Notebook on a 67-residue minibinder for a bacterial EVE domain

The target was an EVE domain-containing protein from Bacteria; the sequence used may be one domain of a longer protein. EVE domains belong to a wider family of folds often associated with recognising modified bases in nucleic acids. Every structure and every outcome below was computed, and nothing was measured at the bench.

Target sequence: MPSSAQRARQYWLMKSEPDEASIDDLAREGTLPWTGVRNYQARNFMRDQMRIGDGVLFYHSSCPEPGIAGLAEVCSQPYPDSTQFDPKSDYYDSASKQDNPRWSLVDVSFVRKSTLIPLQALREHDALADMVVLRRGNRLSITPVTPAEWRYITEKLMK

Starting binder sequence: EDIEEAADDLINALQEQGVISEEEMESWPGEDAVEAVMRAIRRSPRIRRRIRRSRRLRRRLRRLRRQ

The two are predicted to dock like this:
């Protein structure tokens, strides 16, 4: 059987609004829970596909300079997003039950901060032309990244 | 340009906070996302009320309008 080092590493892009949680917040805290995802497809990525050790492009969205701000890593198994049970949270879901929670998340750990790679710059590279985050109409805050895209970004673009 | 991403981000936030369903979000055209979301806001008092109640949604709408 293949060792954990031989399993295909997966890569993800995860959008965060920096006014809520920036790459600097992640660096300070070391790890952060990825709360507030309420899209079933994005939830399914975290619950069903992500593995500890998967690489994460930490993407700043809904801000003056959107783009990739650094690297993180998935560092927990999936577990229930507690904000779904808190009536004071913007992410409260009164239909979700303690014994069958609808929403799961993972924790991510800080790897590095980078010079911002702006969204506009990502669009300029043929090697990234099929990147899911760049697709017209993409509305997912979590999207898969291919190994080739990861290598191009981390080895050729990231400083 | 950033305005297309800002529109998609606002649509995503509307879905994340339960203002629109995931099925409803996916039925919106991938093209002209700015027009689609602004039309929905213009035509729906419920959506406008939900936006007014949420600092995050208001912030995303303001960023879309500034571009």
């Amino acid at each position: 059987m293949p060792s954990s080092a031989q399993r295909a590493r997966q890569y993800w892009l995860m959008k965060s609004e920096p006014d809520e949680a920036s790459i600097d917040d992640l660096a300070r805290e070391g790890t952060l829970p990825w709360t507030g995802v309420r899209n079933y497809q994005a939830r399914n990525f975290m619950r069903d596909q992500m593995r500890i050790g998967d690489g994460v492009l930490f993407y700043h969205s809904s801000c003056p300079e959107p783009g990739i701000a650094g690297l993180a890593e998935v560092c927990s198994q999936p577990y229930p997003d507690s904000t779904q049970f808190d009536p004071k949270s913007d992410y409260y879901d009164s239909a979700s039950k303690q014994d069958n929670p609808r929403w799961s998340l993972v924790d991510v750990s800080f790897v590095r901060k980078s010079t911002l790679i702006p969204l506009q710059a990502l669009r300029e590279h043929d090697a990234l032309a099929d990147m899911v985050v760049l697709r017209r109409g993409n509305r997912l805050s979590i999207t898969p990244v291919t190994p080739a895209e990861w290598r191009y970004i981390t080895e050729k673009l990231m400083k | 340009e950033d305005i297309e991403e800002a529109a998609d981000d606002l649509i995503n936030a509307l879905q994340e906070q339960g203002v629109i369903s995931e099925e409803e979000m996916e039925s919106w055209p991938g093209e002209d996302a700015v027009e689609a979301v602004m039309r929905a806001i213009r035509r729906s008092p419920r959506i406008r009320r939900r936006i007014r109640r949420s600092r995050r949604l208001r912030r995303r709408l303001r960023r879309l309008r500034r571009q």

The site on the target combined several kinds of surface. Basic residues K15, R38, R123, R135, R136 and R139 lay on one part of it, and acidic residues E17, D19, E20 and D90 on another. Between and around them were nonpolar or weakly polar patches: L119 and L134 in helices, and C63, P64 and P66 in loops. N39, Y40 and Q41 offered polar groups, and Y91 an aromatic ring. The starting binder was a small helical protein with no confident predicted placement on this surface, so its contacts were unknown. It served as the first parent sequence.

Design 1. Three substitutions were made together: E1L in the N-terminal loop, and E5I and Q17M in helix 1. What the old residues touched could not be said. The modelled interaction got weaker, and the parent sequence was kept. The new side chains had no reliable placement either. All three swaps traded polarity for greasiness, but the contacts gave no explanation for the loss.

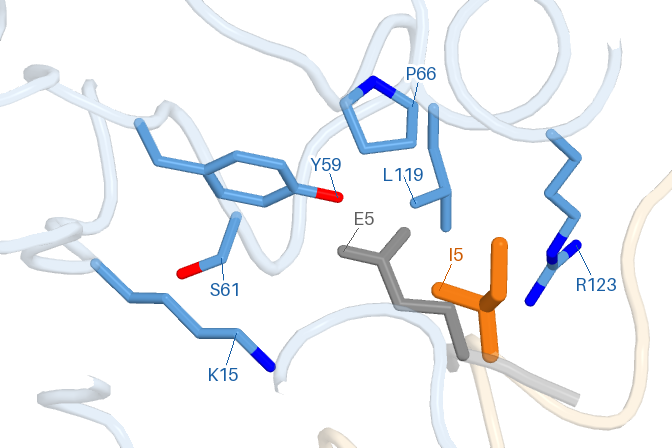
Close-up of E5I, with the old side chain gray, the new one orange, and the target's K15, Y59, S61, P66, L119 and R123 blue. Throughout, dashed lines are the polar contacts of just the one model drawn; only those that persist from model to model count as bonds in the text.

Design 2. The substitutions were N12H in helix 1 and E22Q in helix 2, again starting from residues with no known partners. This was a poorer predicted binder than the parent sequence, which stayed in place. E22Q removed a negative charge and N12H brought in a ring, but without a trustworthy pose neither change could be tied to the result.

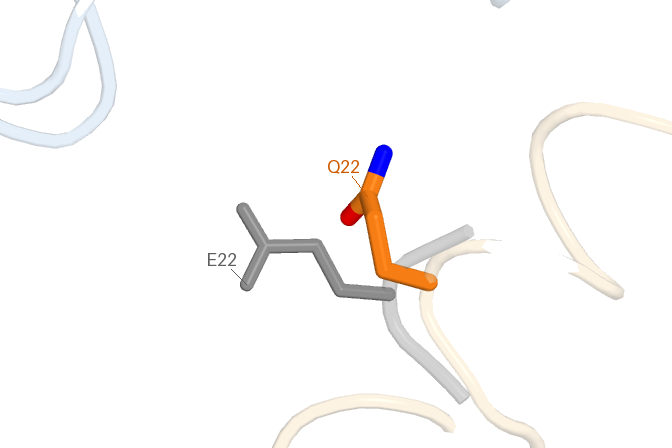
Close-up of E22Q, with no target residue close enough to be drawn.

Design 3. Position 22 changed again, this time as E22T, alongside R56K in helix 5. The contacts of E22 and R56 were still unknown. The pair was predicted to be deleterious, and the parent sequence did not change. R56K kept the positive charge, so loss of charge at position 56 could not be the reason; the shorter, uncharged T22 might have mattered, but no contacts were available to test that.

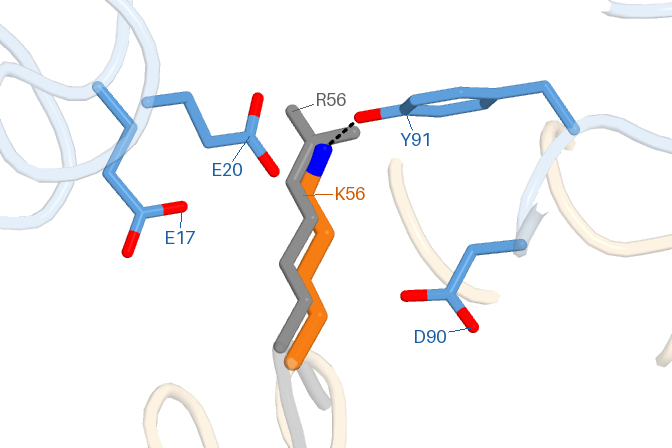
Close-up of R56K, with the target's E17, E20, D90 and Y91 drawn.

Design 4. E1Q in the N-terminal loop was combined with D9Y in helix 1. Neither original residue had a dependable contact to report. The combination was expected to hurt binding, and the parent sequence was retained. Both substitutions removed a negative charge, which may be unhelpful against a target site rich in arginine, though no pose confirmed it.

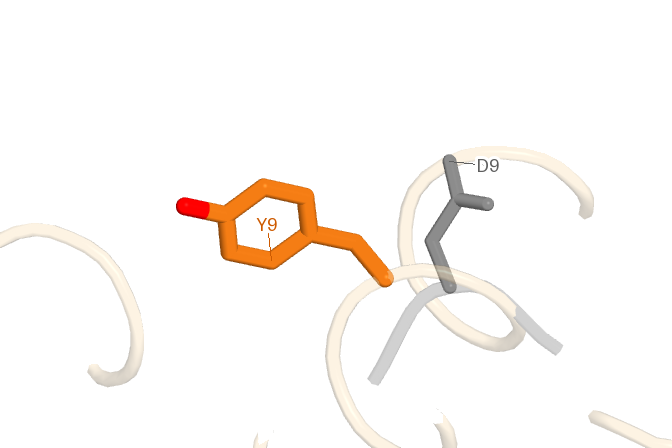
Close-up of D9Y, with no target residue close enough to be drawn.

Design 5. E5I and Q17M returned, now with R66E near the end of helix 5 and with E1 left alone. The old residues' contacts were unknown. This design was predicted to stabilize the complex relative to the parent sequence, and it became the new parent. I5 now packed on the target's L119 and M17 on its D90, while E66 had no steady contact with the target. A nonpolar side chain plausibly suits a leucine better than a glutamate does. Still, the same E5I and Q17M had been part of the weaker design 1, so the gain could not be assigned to them alone.

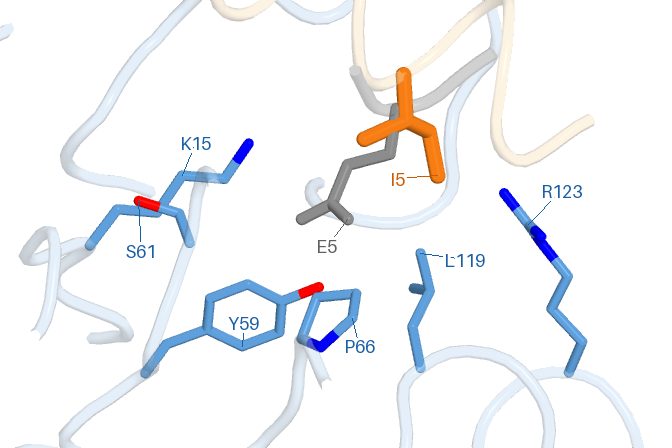
Close-up of E5I, with the target's K15, Y59, S61, P66, L119 and R123 drawn.

Design 6. D8Y in helix 1 and P29V in the loop after helix 2 both fell near the target's R139. D8 had packed on R139 and formed a salt bridge with it, and the backbone of P29 had hydrogen-bonded to it. The modelled interaction became much weaker, so the parent sequence stood. No confident placement remained for Y8 or V29. Tyrosine has no negative charge to pair with arginine, a likely part of the loss, although P29V was not separated from it.

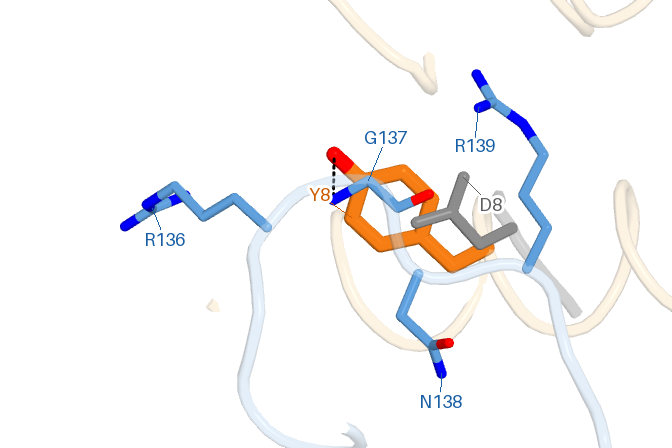
Close-up of D8Y, with the target's R136, G137, N138 and R139 drawn.

Design 7. The substitutions were E22Q in helix 2 and R63F in helix 5. The side chain of E22 had hydrogen-bonded to the target's N39 and to the backbone of Y40, packing on both residues; R63 had packed on C63 and P64. This was a far better predicted binder, and it became the parent sequence. Q22 kept its packing on N39 and its bond to the Y40 backbone, while F63 packed on S62, C63 and P64. Elsewhere, E4 gained packing on R136 and I5 on L134, while D2 lost a hydrogen bond to Q120 and R56 its packing on Y91. A phenyl ring probably suits the cysteine and proline better than a charged arginine, but the two substitutions were not tested apart.

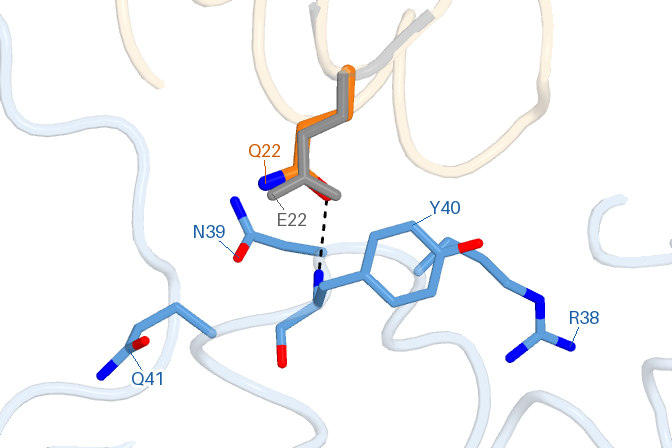
Close-up of E22Q, with the target's R38, N39, Y40 and Q41 drawn.

Design 8. E1L came back, paired with V37L in the binder's helix 3. Neither E1 nor the binder's V37 had a steady contact with the target. The pair was predicted to be beneficial, and the design was carried forward as the parent sequence. L1 packed on the target's P66, whereas L37 still touched nothing steadily. Q22 also gained a hydrogen bond to Q41, and R56 a salt bridge with E20. Leucine against proline is a reasonable nonpolar match, though E1L had also featured in the weaker design 1 and V37L may have contributed here.

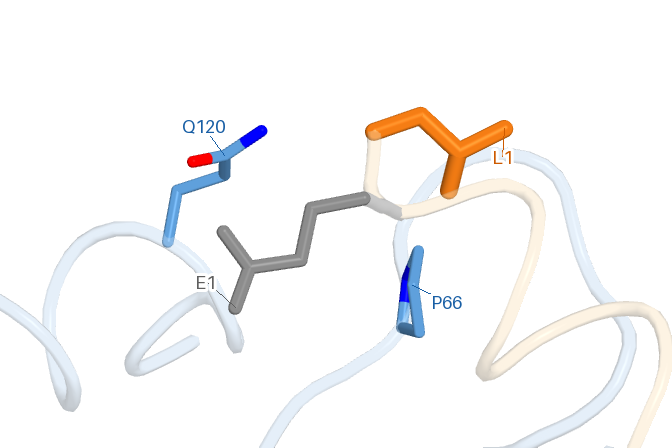
Close-up of E1L, with the target's P66 and Q120 drawn.

Design 9. D9Y reappeared in helix 1, with Q22S in helix 2. D9 had formed a salt bridge with the target's K15. Q22 had packed on N39 and hydrogen-bonded to Q41 and to the backbone of Y40. Together the changes were predicted to destabilize the complex severely, and the parent sequence was unchanged. The confident pose was gone for both positions. Tyrosine cannot replace aspartate's charge beside a lysine, and serine is much shorter than glutamine; which mattered more is unknown.

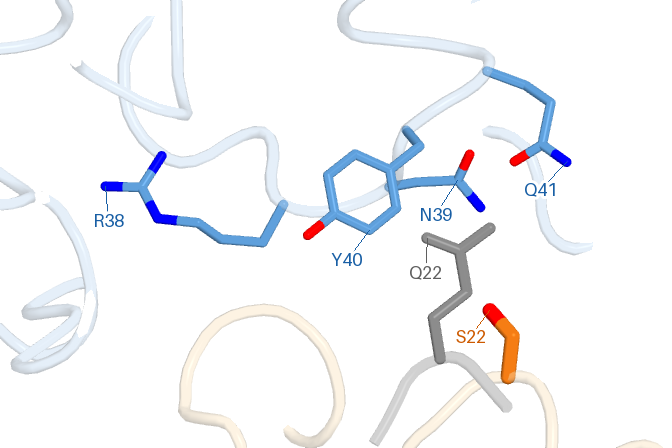
Close-up of Q22S, with the target's R38, N39, Y40 and Q41 drawn.

Design 10. M25Y in helix 2 was joined by R42G in helix 3. M25 had packed on the target's R139 and bonded to it through its own backbone; R42 had no steady contact. The result was a much poorer predicted binder, and the parent sequence was kept. Y25 actually held the old contacts and added hydrogen bonds to N39 and to the backbone of R139. Q22, however, lost its packing on N39 and its bond to Q41. The bulkier tyrosine may have disturbed Q22, but R42G could also have contributed.

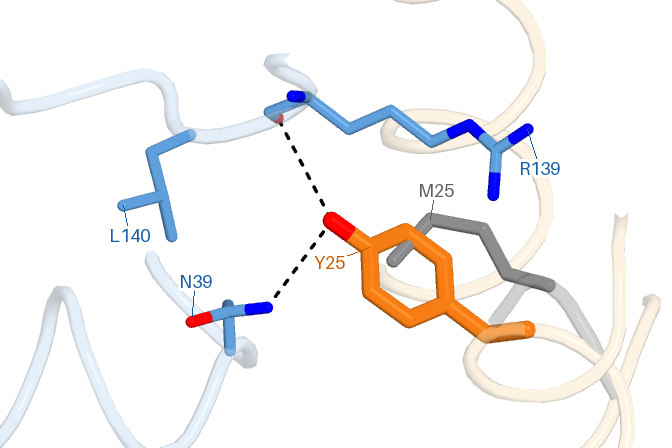
Close-up of M25Y, with the target's N39, R139 and L140 drawn.

Design 11. E4N in helix 1 was combined with M25R in helix 2. E4 had packed on the target's R136, and M25 had the R139 contacts described above. The pair was expected to hurt badly, and the parent sequence remained. No confident contacts were left at either position. R25 would have brought a positive charge towards the positive R139, a plausible source of repulsion, with the share due to E4N unresolved.

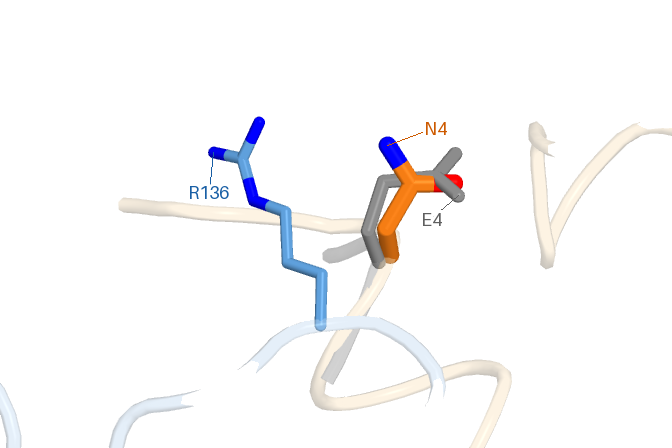
Close-up of E4N, with the target's R136 drawn.

Design 12. L1F in the N-terminal loop accompanied A33V in helix 3. L1 had packed on the target's P66, and A33 had only grazed R139. The modelled interaction weakened greatly, leaving the parent sequence in place. F1 packed on L119 and R123 instead, and V33 made the same faint contact as before. E4 exchanged its packing on R136 for a salt bridge, G30 lost a backbone-to-backbone hydrogen bond with G137, and R56 lost its packing on E20. These losses fit the direction of the result but do not clearly explain its size.

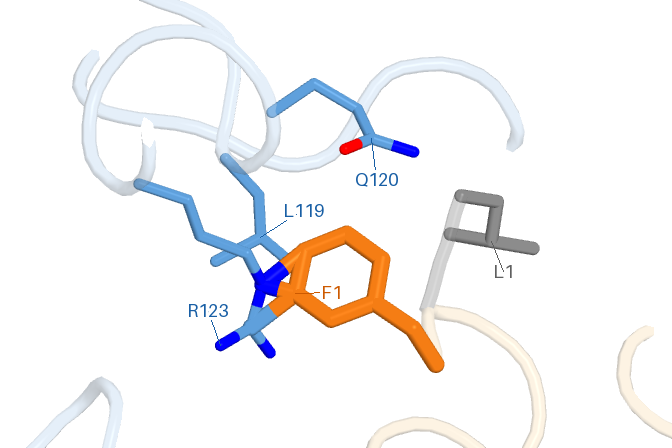
Close-up of L1F, with the target's L119, Q120 and R123 drawn.

Design 13. D2R in the N-terminal loop and R56A in helix 5 both altered charged residues. D2 had formed salt bridges with the target's R123 and R136. R56 had formed them with E17 and E20, packed on E20 and hydrogen-bonded to Y91. The pair was predicted to be strongly deleterious, and the parent sequence did not change. Neither new residue had a confident placement. Both swaps gave up charge pairing, and R2 would also have set like charges together, which probably explains some of the loss.

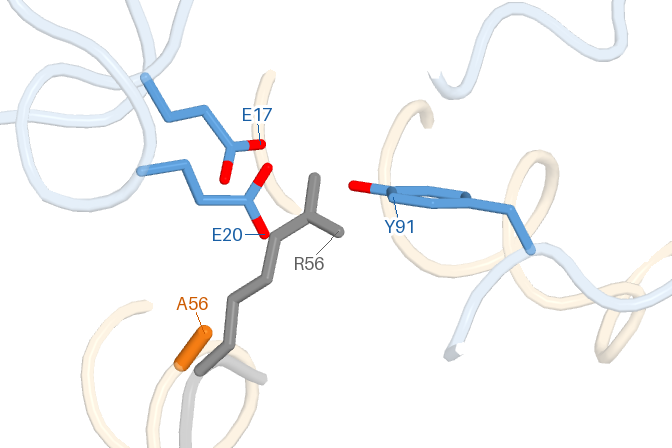
Close-up of R56A, with the target's E17, E20 and Y91 drawn.

Design 14. R56W and R60Y placed two aromatic residues in helix 5. R56 had the contacts just listed; R60 had formed a salt bridge with the target's E17, packed on S62 and hydrogen-bonded to its backbone. A large predicted loss of stability followed, and the parent sequence was retained. W56 packed on S62, C63 and P64, while Y60 found no steady partner. N12 gained packing on R139, and E16 a hydrogen bond to S141. Neither aromatic side chain carries the positive charge that had answered the acidic residues, which likely outweighed the new packing.

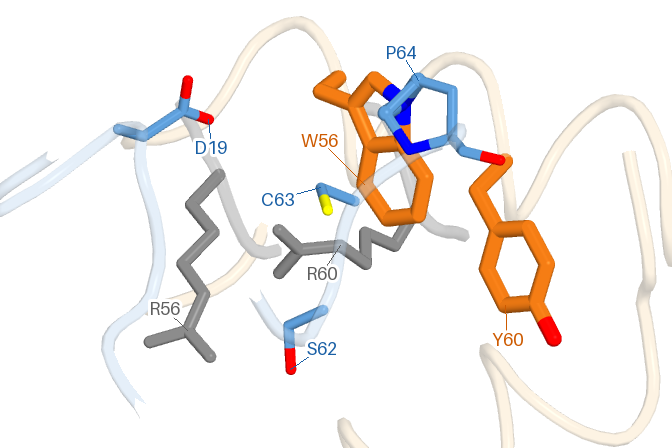
Close-up of R56W and R60Y, with the target's D19, S62, C63 and P64 drawn.

Design 15. M17R in helix 1 was tried with M25Y in helix 2. M17 had packed on the target's D90, and M25 had packed on R139 and bonded to it through its backbone. By prediction this was a far poorer binder, so the parent sequence held. R17 formed salt bridges with E17 and E20 and reached Y91, and D9 gained packing on K15. Y25 kept only its packing on R139, Q22 lost N39 and Q41, and R56 lost its salt bridge with E17. R17 may have competed with R56 for the same acidic residues, adding little overall.

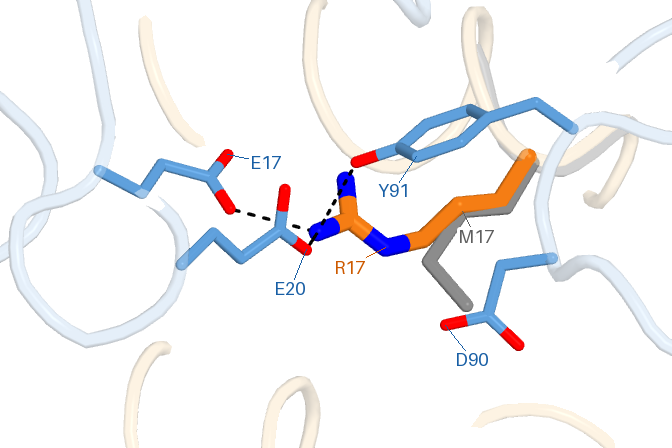
Close-up of M17R, with the target's E17, E20, D90 and Y91 drawn.

Design 16. E16D in helix 1 was paired with Q22E in helix 2. E16 had packed on the target's Y91, and Q22 had its contacts with N39, Y40 and Q41. The pair was predicted to be highly deleterious, and the parent sequence stayed as it was. Neither D16 nor E22 was confidently placed. Aspartate is shorter than glutamate and may reach Y91 less well. Since E22 had made good contacts in design 5, the size of the drop remained unexplained.

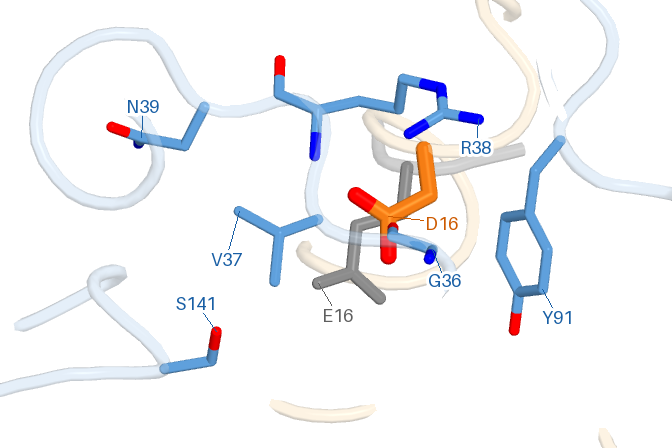
Close-up of E16D, with the target's G36, V37, R38, N39, Y91 and S141 drawn.

The best design overall was design 8, a far better predicted binder than the starting sequence. It carried E1L, E5I, Q17M, E22Q, V37L, R63F and R66E, and its predicted interface was confident.

Final binder sequence: LDIEIAADDLINALQEMGVISQEEMESWPGEDAVEALMRAIRRSPRIRRRIRRSRRLRRRLRFLREQ

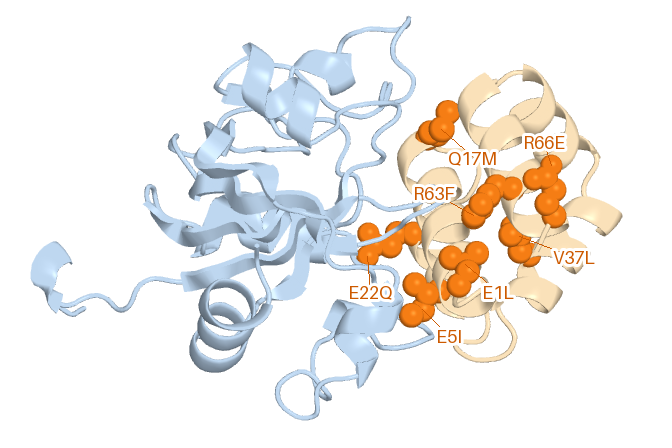
The whole final complex, with the target pale blue, the binder pale orange, and the side chains that differ from the start shown as orange spheres.

What the predictions favor against this target is, first, charge matched to each side of the site. Acidic side chains at binder positions 2, 4, 8 and 9 faced the target's R123, R136, R139 and K15, and every design that replaced one was predicted to be worse. Arginines at positions 56 and 60 answered E17 and E20; alanine or tryptophan at 56 came with large predicted losses, and even lysine there was part of a weaker design. R59, paired with D19, was never varied.

Second, the predictions favor nonpolar side chains at the edges: leucine at position 1 near P66, isoleucine at 5 near L119 and L134, and phenylalanine at 63 against C63 and P64. The support is qualified, because leucine and isoleucine also appeared in the weaker design 1. Position 22 seems to want glutamine, long and polar, for N39, Q41 and the Y40 backbone. Methionine at 25 did better than tyrosine or arginine beside R139.

The things to avoid are removing acids near the target's arginines, adding positive charge there, and giving up the arginines that face its acidic loop. Substitutions were always made in groups, so these are patterns to test one at a time, not proven effects of single residues.